# A nanobody against the ATP synthase epsilon chain

The target was the epsilon chain of a Planctomycetota ATP synthase, a small subunit of the enzyme's central stalk. The site lay mainly on strands, where the target presented the nonpolar Ile13, Pro44, Met45, Leu46, Phe77, Leu79 and Ile88 alongside the polar Glu48, His81 and Asn86. Target loops added Pro15, His32, Gly76, Ser82 and Asn90.

The sequence shown may be just one domain of the target: MAESKNTFKCTIISPSGKLFDALAVNVNFIAHDGSVGVMAHHMPMLCELGIGIMEIQLPHSDIGESQKKYALIDGGFALIHSNMVNIIANDAVSGWDLKKEKFEILIDSNNKKIKELPESSGIRLRLIKKNTLLQKLLASS

The starting binder was a 114-residue nanobody (VHH): QVQLVETGGGLVQPGGSLRLSCTASGFTLKDKLITWYRQAPGKQRELVAVIFEPYGLINYTDSVRGRFTISRDNTKNMVYLQMNSLKPEDTAVYYCNVFGNDSWGQGTQVTVSS

A model of the two together, with the target as the first chain:
């Protein structure tokens, strides 16, 4: 593995803080209009993010370790430039730092909001999808 | 120390316009990834618009696309958010920030009501 040739810096921030800041060999995220995969030396671009699970593949440095990290990204922008991927998330939830109890609190909070919204509400539908993704994220951690 | 100051907010009727300004002290905004956010009462702060000048890259969230325009003036070290066709749902405190900066300004209040 040629770490300096095949890696790029990936940074994820949200209004609440920095979620991730490390080297990666591949990331995959959900843009507003489709899935986007990024490897080292990608062309500059700035795209709008949808809601989905972002997959981050870390450089392999240890025996028997296939290091992938997952995060829920709920809106924002992705800037790719100068061999960097900068994610500015509207909301983000890590799949590596949170315990099951924290996921349950997040899901519960969303469920309370869902109960207060009309069944035809776009906001309600997005929160239901977000809870499905949170459960998926918990299952993969 | 990086300090960001937002100005230009106010009370406006639906369909009206406002122009917000973002200035920085202690550094230049050139070559920085500058983002506008907003926070409505009882809601989390959300992204609105983003500009990265070195490549002429600009983007917006869907809720404001076609109505808001982000721009900058390097000679004055300022970034702007021109807000047209304002709606009640645009009511919020608006903030600017620089990617990687942990400090927030006081923001500027925008109120859209009939």
């Amino acid at each position: 593995m040629a770490e300096s040739k095949n890696t790029f810096k990936c940074t994820i921030i949200s209004p609440s803080g920095k979620l991730f800041d490390a080297l990666a060999v591949n990331v995959n995220f959900i843009a507003h209009d489709g899935s986007v995969g990024v490897m080292a030396h990608h062309m500059p671009m700035l795209c709008e993010l949808g809601i989905g699970i972002m997959e981050i593949q870390l450089p392999h440095s240890d025996i028997g370790e296939s290091q992938k990290k997952y995060a829920l990204i709920d809106g924002g922008f992705a800037l790719i430039h100068s061999n960097m991927v900068n994610i500015i998330a509207n909301d983000a939830v890590s799949g590596w730092d949170l315990k099951k109890e924290k996921f349950e609190i997040l899901i519960d909070s969303n469920n309370k909001k869902i109960k207060e919204l009309p069944e035809s509400s776009g906001i309600r539908l997005r929160l239901i999808k977000k809870n499905t993704l949170l459960q998926k994220l918990l299952a993969s951690s | 120390q990086v300090q960001l100051v937002e100005t230009g907010g106010g009370l406006v009727q639906p369909g009206g316009s406002l122009r917000l300004s973002c200035t920085a002290s202690g550094f230049t905004l050139k070559d920085k990834l500058i983002t506008w956010y907003r926070q409505a009462p009882g809601k989390q702060r959300e992204l609105v618009a983003v500009i990265f000048e070195p490549y002429g890259l600009i983007n917006y969230t869907d809720s404001v696309r076609g109505r808001f325009t982000i721009s900058r003036d390097n000679t004055k070290n300022m970034v702007y958010l021109q807000m047209n066709s304002l709606k009640p749902e645009d009511t919020a405190v608006y903030y600017c920030n620089v990617f990687g900066n942990d400090s927030w300004g006081q923001g500027t209040q925008v109120t859209v009501s009939s």

Numbering runs sequentially along each chain and follows no antibody scheme. Every structure and binding outcome here was computed, and none was measured. At each step, a script made one or more substitutions in the incumbent, the best design up to then, and the variant was compared with it.

## 1. Position 35

Changing the binder's Thr35 to Leu, in CDR1, gave a design superior by the score. Threonine had only grazed the target's Ile88, whereas leucine settled against it. A longer, wholly nonpolar side chain probably suited that aliphatic neighbor better, even though binder Leu47 lost its packing with target Asn90. This variant became the incumbent.

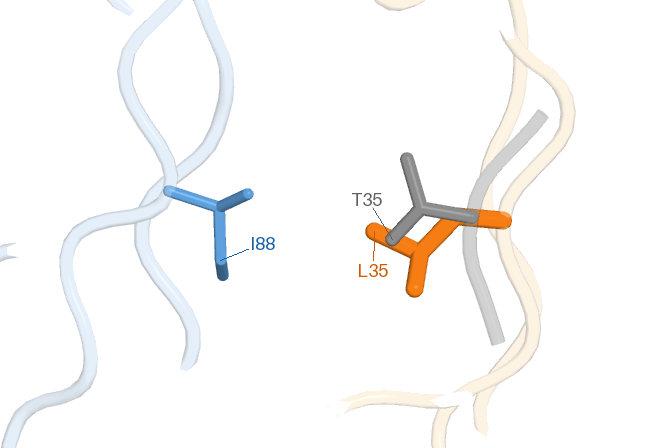
Thr35 to Leu beside target Ile88, with the old side chain gray, the new one orange and the target's residues blue. These views use one predicted model apiece and draw its polar contacts as dashes; the text counts only contacts that most of the models share.

## 2. Positions 52, 59 and 99

Phe52 to Met and Asn59 to Ala in CDR2, with Phe99 to Tyr in CDR3, proved far inferior. Met52 kept the target's Leu79 but lost His81, and Ala59 could not make asparagine's hydrogen bond to the backbone of target Leu46. Tyr99 gained hydrogen bonds to target Thr11 and Ile87. The CDR2 losses may have outweighed those gains, but the three effects could not be separated.

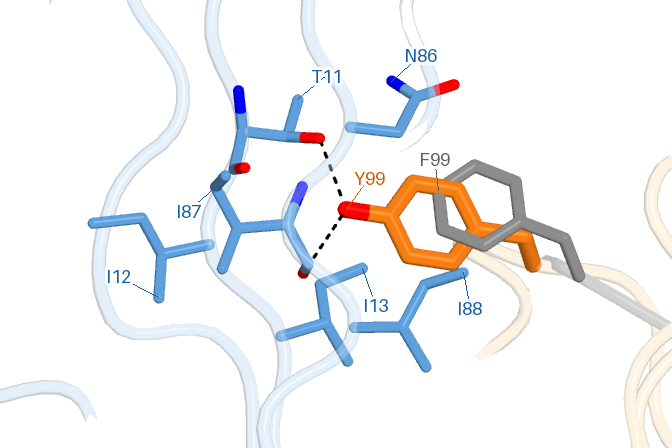
Phe99 to Tyr among target Thr11, Ile12, Ile13, Asn86, Ile87 and Ile88.

## 3. Positions 52, 55 and 59

Three CDR2 substitutions, Phe52 to Leu, Tyr55 to Phe and Asn59 to Asp, left the design far inferior by the score. No reliable complex was predicted, so there were no new contacts to inspect. The changes removed the ring that had met target Leu79 and His81, the hydroxyl of Tyr55, and the amide bonded to the target's Leu46 backbone. Aspartate cannot normally donate a side-chain hydrogen bond and might also have been repelled by target Glu48.

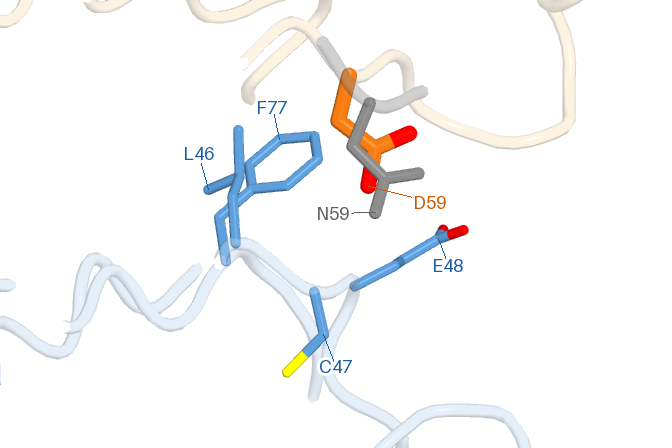
Asn59 to Asp with target Leu46, Cys47, Glu48 and Phe77.

## 4. Positions 31, 34 and 35

The score judged Asp31 to Gly, Ile34 to Val and Leu35 to Thr, all in CDR1, inferior. Binder positions 31 and 34 had no lasting contact with the target before or after. Thr35 again only brushed target Ile88, and binder Asn59 lost its bond to the target backbone. Given step 1, the return to threonine was a likely contributor.

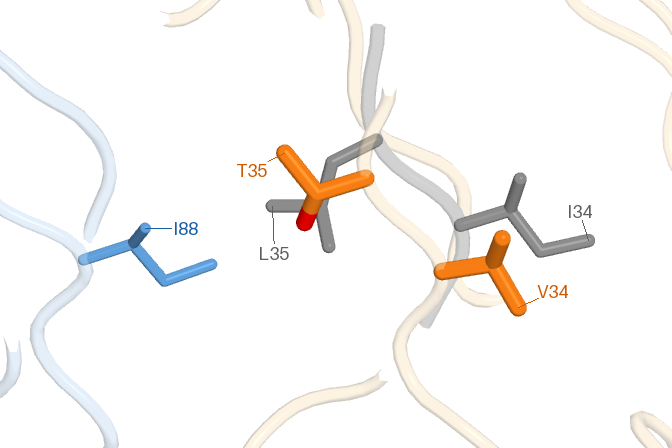
Leu35 to Thr and Ile34 to Val, shown with target Ile88.

## 5. Position 99

With Phe99 to Trp alone, in CDR3, the design was inferior to the incumbent. The indole kept the target's Ile13, Asn86 and Ile88 and also reached Thr11 and Ile87. That wider footprint did not explain the decline; perhaps the larger ring fitted less comfortably.

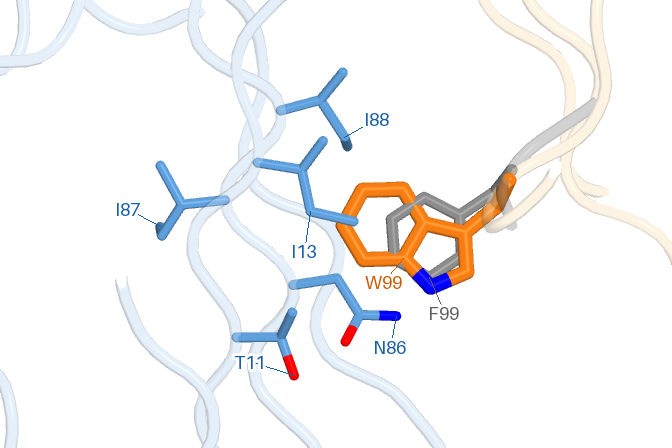
Phe99 to Trp with target Thr11, Ile13, Asn86, Ile87 and Ile88.

## 6. Position 50

Val50 to Leu, in CDR2, was inferior by the score. Valine had touched both Leu46 and Phe77 of the target, while leucine kept only Phe77. Binder Leu47 also lost target Gly76 and its backbone hydrogen bond to Asn90, and binder Leu57 lost target Met45. The extra length seemed to disturb a snug region.

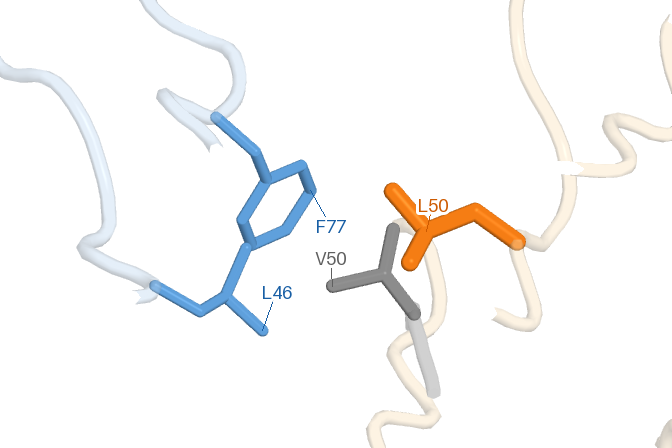
Val50 to Leu beside target Leu46 and Phe77.

## 7. Position 57

A far inferior design came from Leu57 to Pro in CDR2. Leucine had covered the target's Pro44, Met45 and Leu46, but proline made no persistent contact, and the binder shifted. Its Tyr55 found new partners, while its Leu47 and Val50 lost contacts. Proline's short reach and constrained backbone could both have contributed.

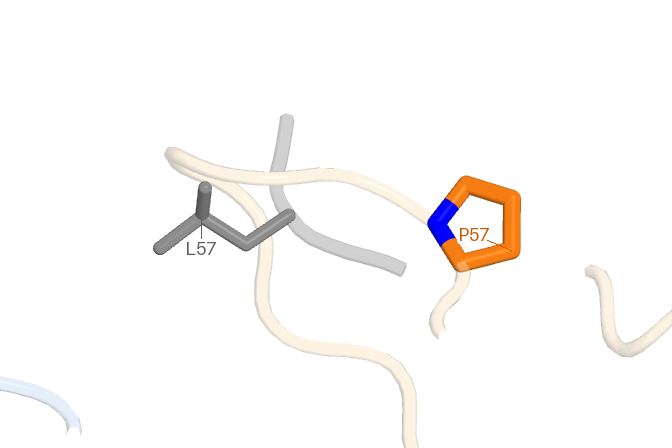
Leu57 to Pro, with the old binder laid onto the new pose and no target residue near enough to draw.

## 8. Positions 35, 52 and 57

Leu35 to Trp in CDR1, combined with Phe52 to Leu and Leu57 to Asn in CDR2, was far inferior. The binder could not be placed with confidence. Tryptophan may have crowded target Ile88, leucine may have covered target Leu79 and His81 less well, and asparagine offered a polar group to the target's greasy Pro44 to Leu46 stretch. None of these could be blamed individually.

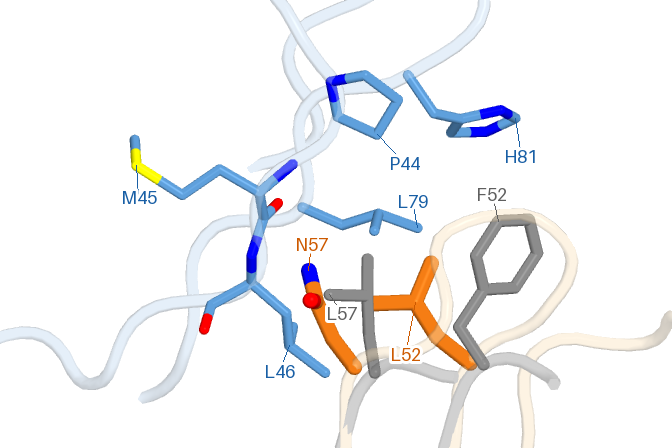
Leu57 to Asn and Phe52 to Leu, laid onto the earlier pose, with target Pro44, Met45, Leu46, Leu79 and His81.

## 9. Position 55

On its own, Tyr55 to Arg in CDR2 made the design far inferior by the score. Tyrosine had rested against target Pro44 and His81; with arginine, the prediction gave no trustworthy arrangement. A flexible, positively charged side chain was presumably a poor partner for those two rings.

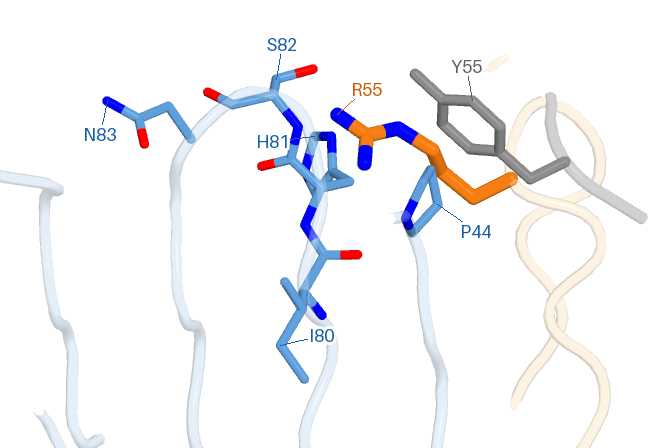
Tyr55 to Arg, laid onto the earlier pose, with target Pro44, Ile80, His81, Ser82 and Asn83.

## 10. Positions 52 and 57

Pairing Phe52 to Gln with Leu57 to Asp in CDR2 also yielded a far inferior variant. Again no dependable binding mode emerged. Both original side chains had covered largely nonpolar target surface, Phe52 at Leu79 and His81, and Leu57 from Pro44 to Leu46. Burying an amide and a carboxylate there would probably have meant shedding water with little in return.

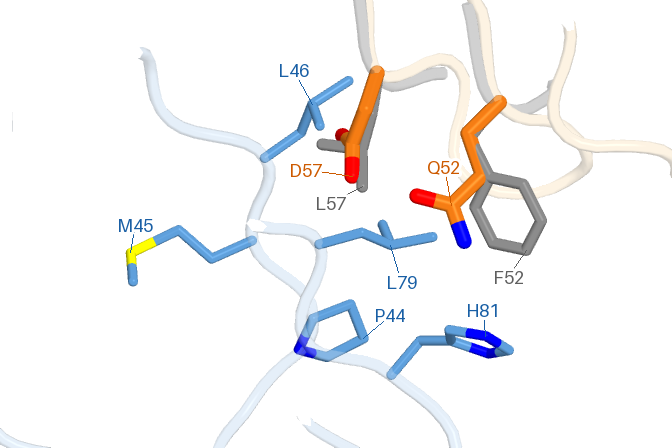
Leu57 to Asp and Phe52 to Gln, laid onto the earlier pose, with target Pro44, Met45, Leu46, Leu79 and His81.

## 11. Position 55

Tyr55 to Leu, in CDR2, was roughly level with the incumbent, which stayed in place. Leucine preserved the contacts with target Pro44 and His81, and binder Trp104 picked up target Pro15. Read alongside step 9, this suggested that the position needed uncharged bulk more than an aromatic ring or a hydroxyl.

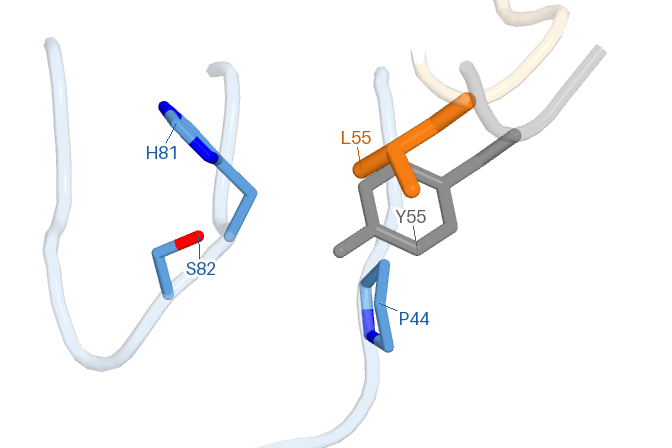
Tyr55 to Leu near target Pro44, His81 and Ser82.

## 12. Position 33

By the score, Leu33 to Tyr in CDR1 was far inferior. Tyrosine retained the target's Leu79 and Ile88 and added hydrogen bonds to His81 and Asn86, while binder Leu57 lost target Met45. These contacts hardly accounted for so large a drop, though the ring may have strained the surrounding fit.

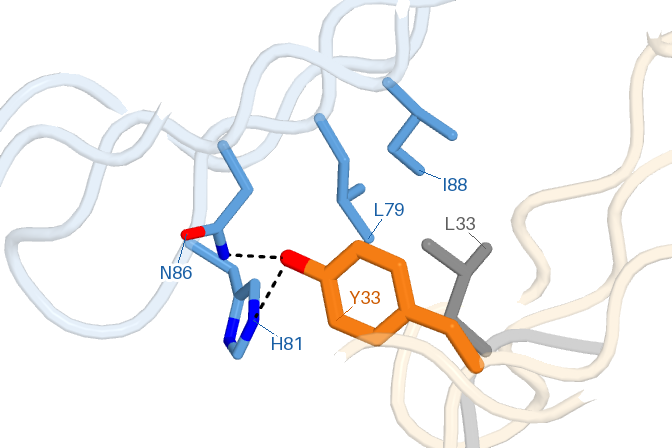
Leu33 to Tyr among target Leu79, His81, Asn86 and Ile88.

## 13. Positions 29 and 57

Leu29 to Asp in CDR1 and Leu57 to Met in CDR2 together produced a superior design. Binder position 29 stayed clear of the target. Met57 met the same target residues as leucine had, Pro44, Met45 and Leu46, and binder Trp104 gained target Pro15. Flexible methionine may have followed that nonpolar surface more closely, but neither substitution was isolated here. Both passed into the new incumbent.

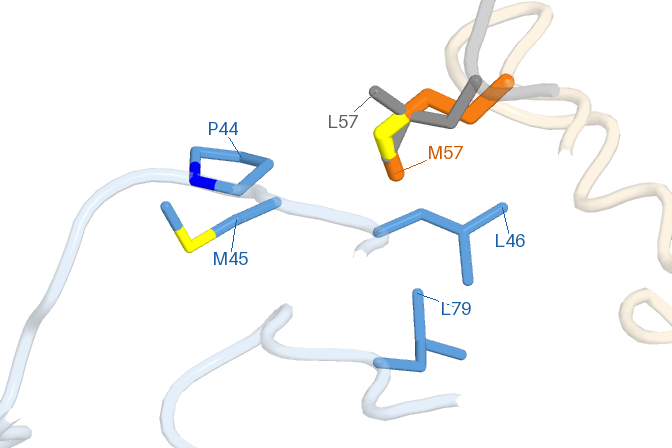
Leu57 to Met with target Pro44, Met45, Leu46 and Leu79.

## 14. Position 35

Leu35 to Phe, in CDR1, was about equal by the score, and leucine was retained. The ring lay against target Ile88 as leucine had. Binder Tyr37 gained a hydrogen bond to the backbone of target Ala89 and binder Phe99 reached target Thr11, but binder Tyr55 lost target Pro44. Either hydrophobic residue apparently supplied the reach that threonine lacked.

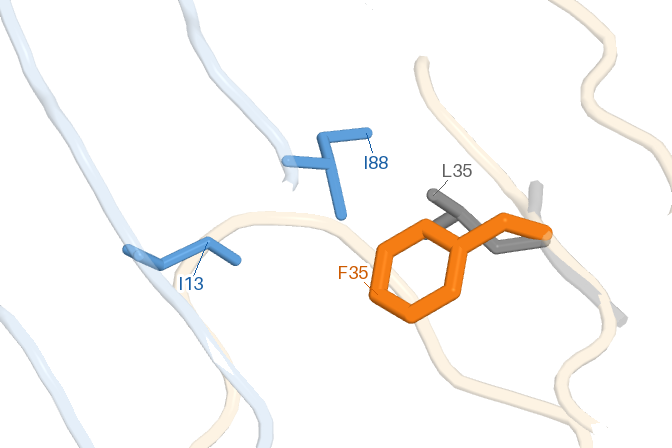
Leu35 to Phe beside target Ile13 and Ile88.

## 15. Positions 32, 99 and 101

Lys32 to Asp in CDR1, with Phe99 to Leu and Asn101 to Pro in CDR3, was superior by the score. Binder position 32 remained out of contact. Leu99 kept the target's Ile13, Asn86 and Ile88 with less bulk, and Pro101 lightly touched Ile13, which asparagine had not. An easier fit, a stiffer loop or the altered charge might each have helped; the contacts could not say which. All three were carried forward.

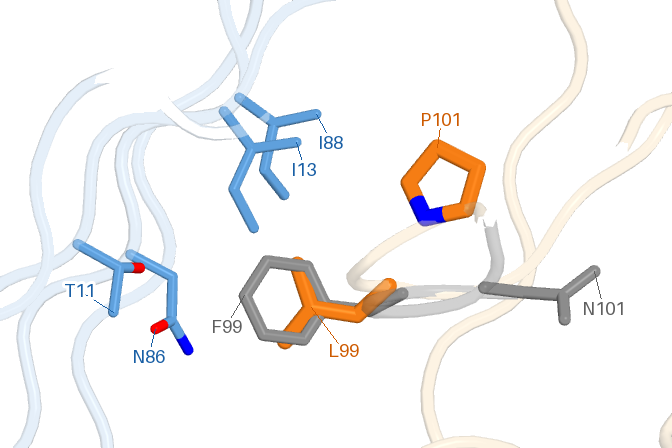
Phe99 to Leu and Asn101 to Pro with target Thr11, Ile13, Asn86 and Ile88.

## 16. Positions 35 and 57

Reverting Leu35 to Thr in CDR1 and Met57 to Leu in CDR2 gave a far inferior design. Thr35 lost hold of target Ile88, and Leu57 kept target Met45 and Leu46 but not Pro44. New contacts from binder Leu47 to target Ala89 and Asn90 did not compensate. The result agreed with step 1 but left methionine's own share unresolved.

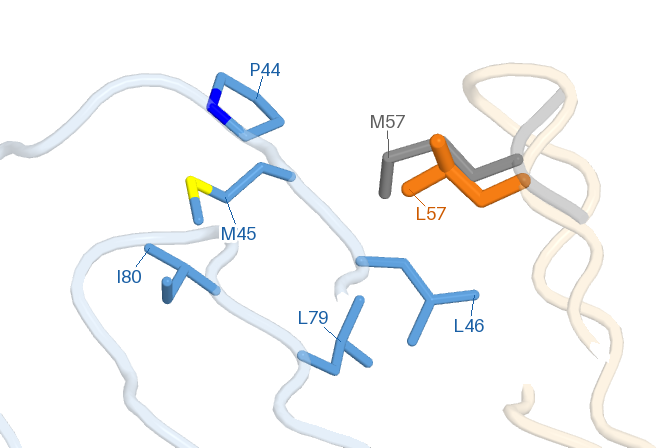
Met57 to Leu with target Pro44, Met45, Leu46, Leu79 and Ile80.

## 17. Positions 52 and 101

Phe52 to Val in CDR2, together with Pro101 to Ala in CDR3, was far inferior to the incumbent. Val52 reached target Leu79 but not His81, which binder Tyr55 now touched, and Ala101 gave up the faint contact with target Ile13. Losing the ring seemed the likelier cause, since every variant lacking Phe52 had fared badly, although each carried other substitutions.

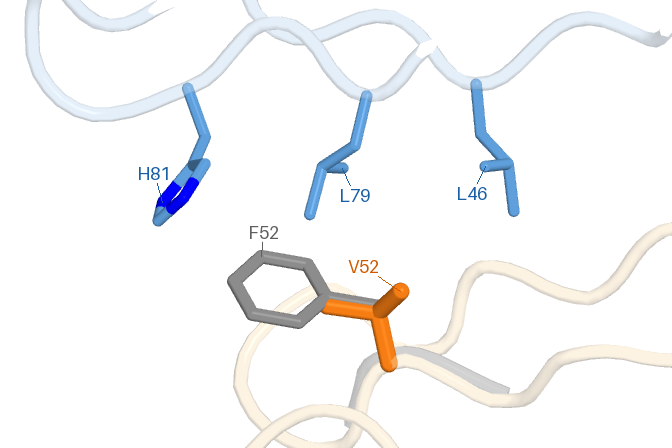
Phe52 to Val with target Leu46, Leu79 and His81.

## 18. Positions 58 and 59

The score placed Ile58 to Leu with Asn59 to Tyr, both in CDR2, as far inferior. Binder position 58 only skimmed target Leu46 in either form. Tyr59 lay against target Glu48 and Phe77 but lost Leu46, including the backbone hydrogen bond. The binder's Leu47 and Asp62 also lost hydrogen bonds, to target Asn90 and His32 respectively. The bulky ring plausibly unsettled this region, though it was not tested alone.

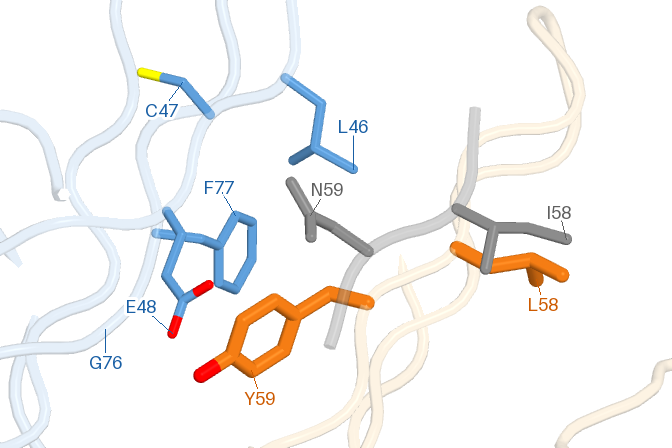
Asn59 to Tyr and Ile58 to Leu with target Leu46, Cys47, Glu48, Gly76 and Phe77.

## The resulting design

The best design was the one from step 15, carrying Leu29 to Asp, Lys32 to Asp, Thr35 to Leu, Leu57 to Met, Phe99 to Leu and Asn101 to Pro. It was far superior to the start by the score, and its interface was predicted with confidence.

Its sequence was: QVQLVETGGGLVQPGGSLRLSCTASGFTDKDDLILWYRQAPGKQRELVAVIFEPYGMINYTDSVRGRFTISRDNTKNMVYLQMNSLKPEDTAVYYCNVLGPDSWGQGTQVTVSS

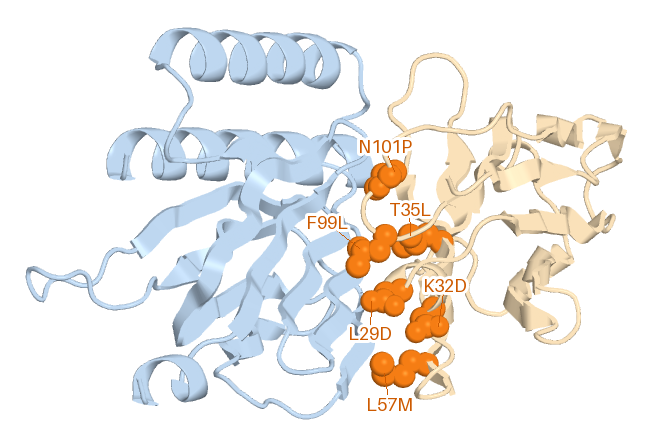
The whole final complex, with the target pale blue, the binder pale orange and the side chains that differ from the start as orange spheres.

## What this target wants from a binder

The predictions favored nonpolar side chains of well-matched size across the target's strands. In CDR1, that meant Leu33 against target Leu79, and leucine or phenylalanine at 35 against target Ile88. In CDR2, it meant compact Val50 on target Leu46 and Phe77, Phe52 across target Leu79 and His81, tyrosine or leucine at 55 by target Pro44, and methionine, or possibly leucine, at 57 along target Pro44 to Leu46. In CDR3, leucine or phenylalanine at 99 covered target Ile13, Asn86 and Ile88.

The favored model also kept a small amide, binder Asn59, bonded to the target's Leu46 backbone. From the framework, Leu47 met target Gly76, Phe77 and Ile88 and bonded to Asn90, Asp62 bonded to target His32, Arg65 formed a salt bridge with target Glu48, and Arg45 and Trp104 met target Pro15. These framework residues were never varied, so their importance remained untested.

The predictions disfavored tyrosine at binder position 33, threonine at 35, leucine at 50, arginine at 55, proline at 57 and tryptophan at 99. On the weaker evidence of combined substitutions, they also argued against replacing Phe52 or Asn59 and against polar residues at 57. Extra contacts and hydrogen bonds did not by themselves improve predicted binding, and the favored designs kept the existing nonpolar packing largely intact.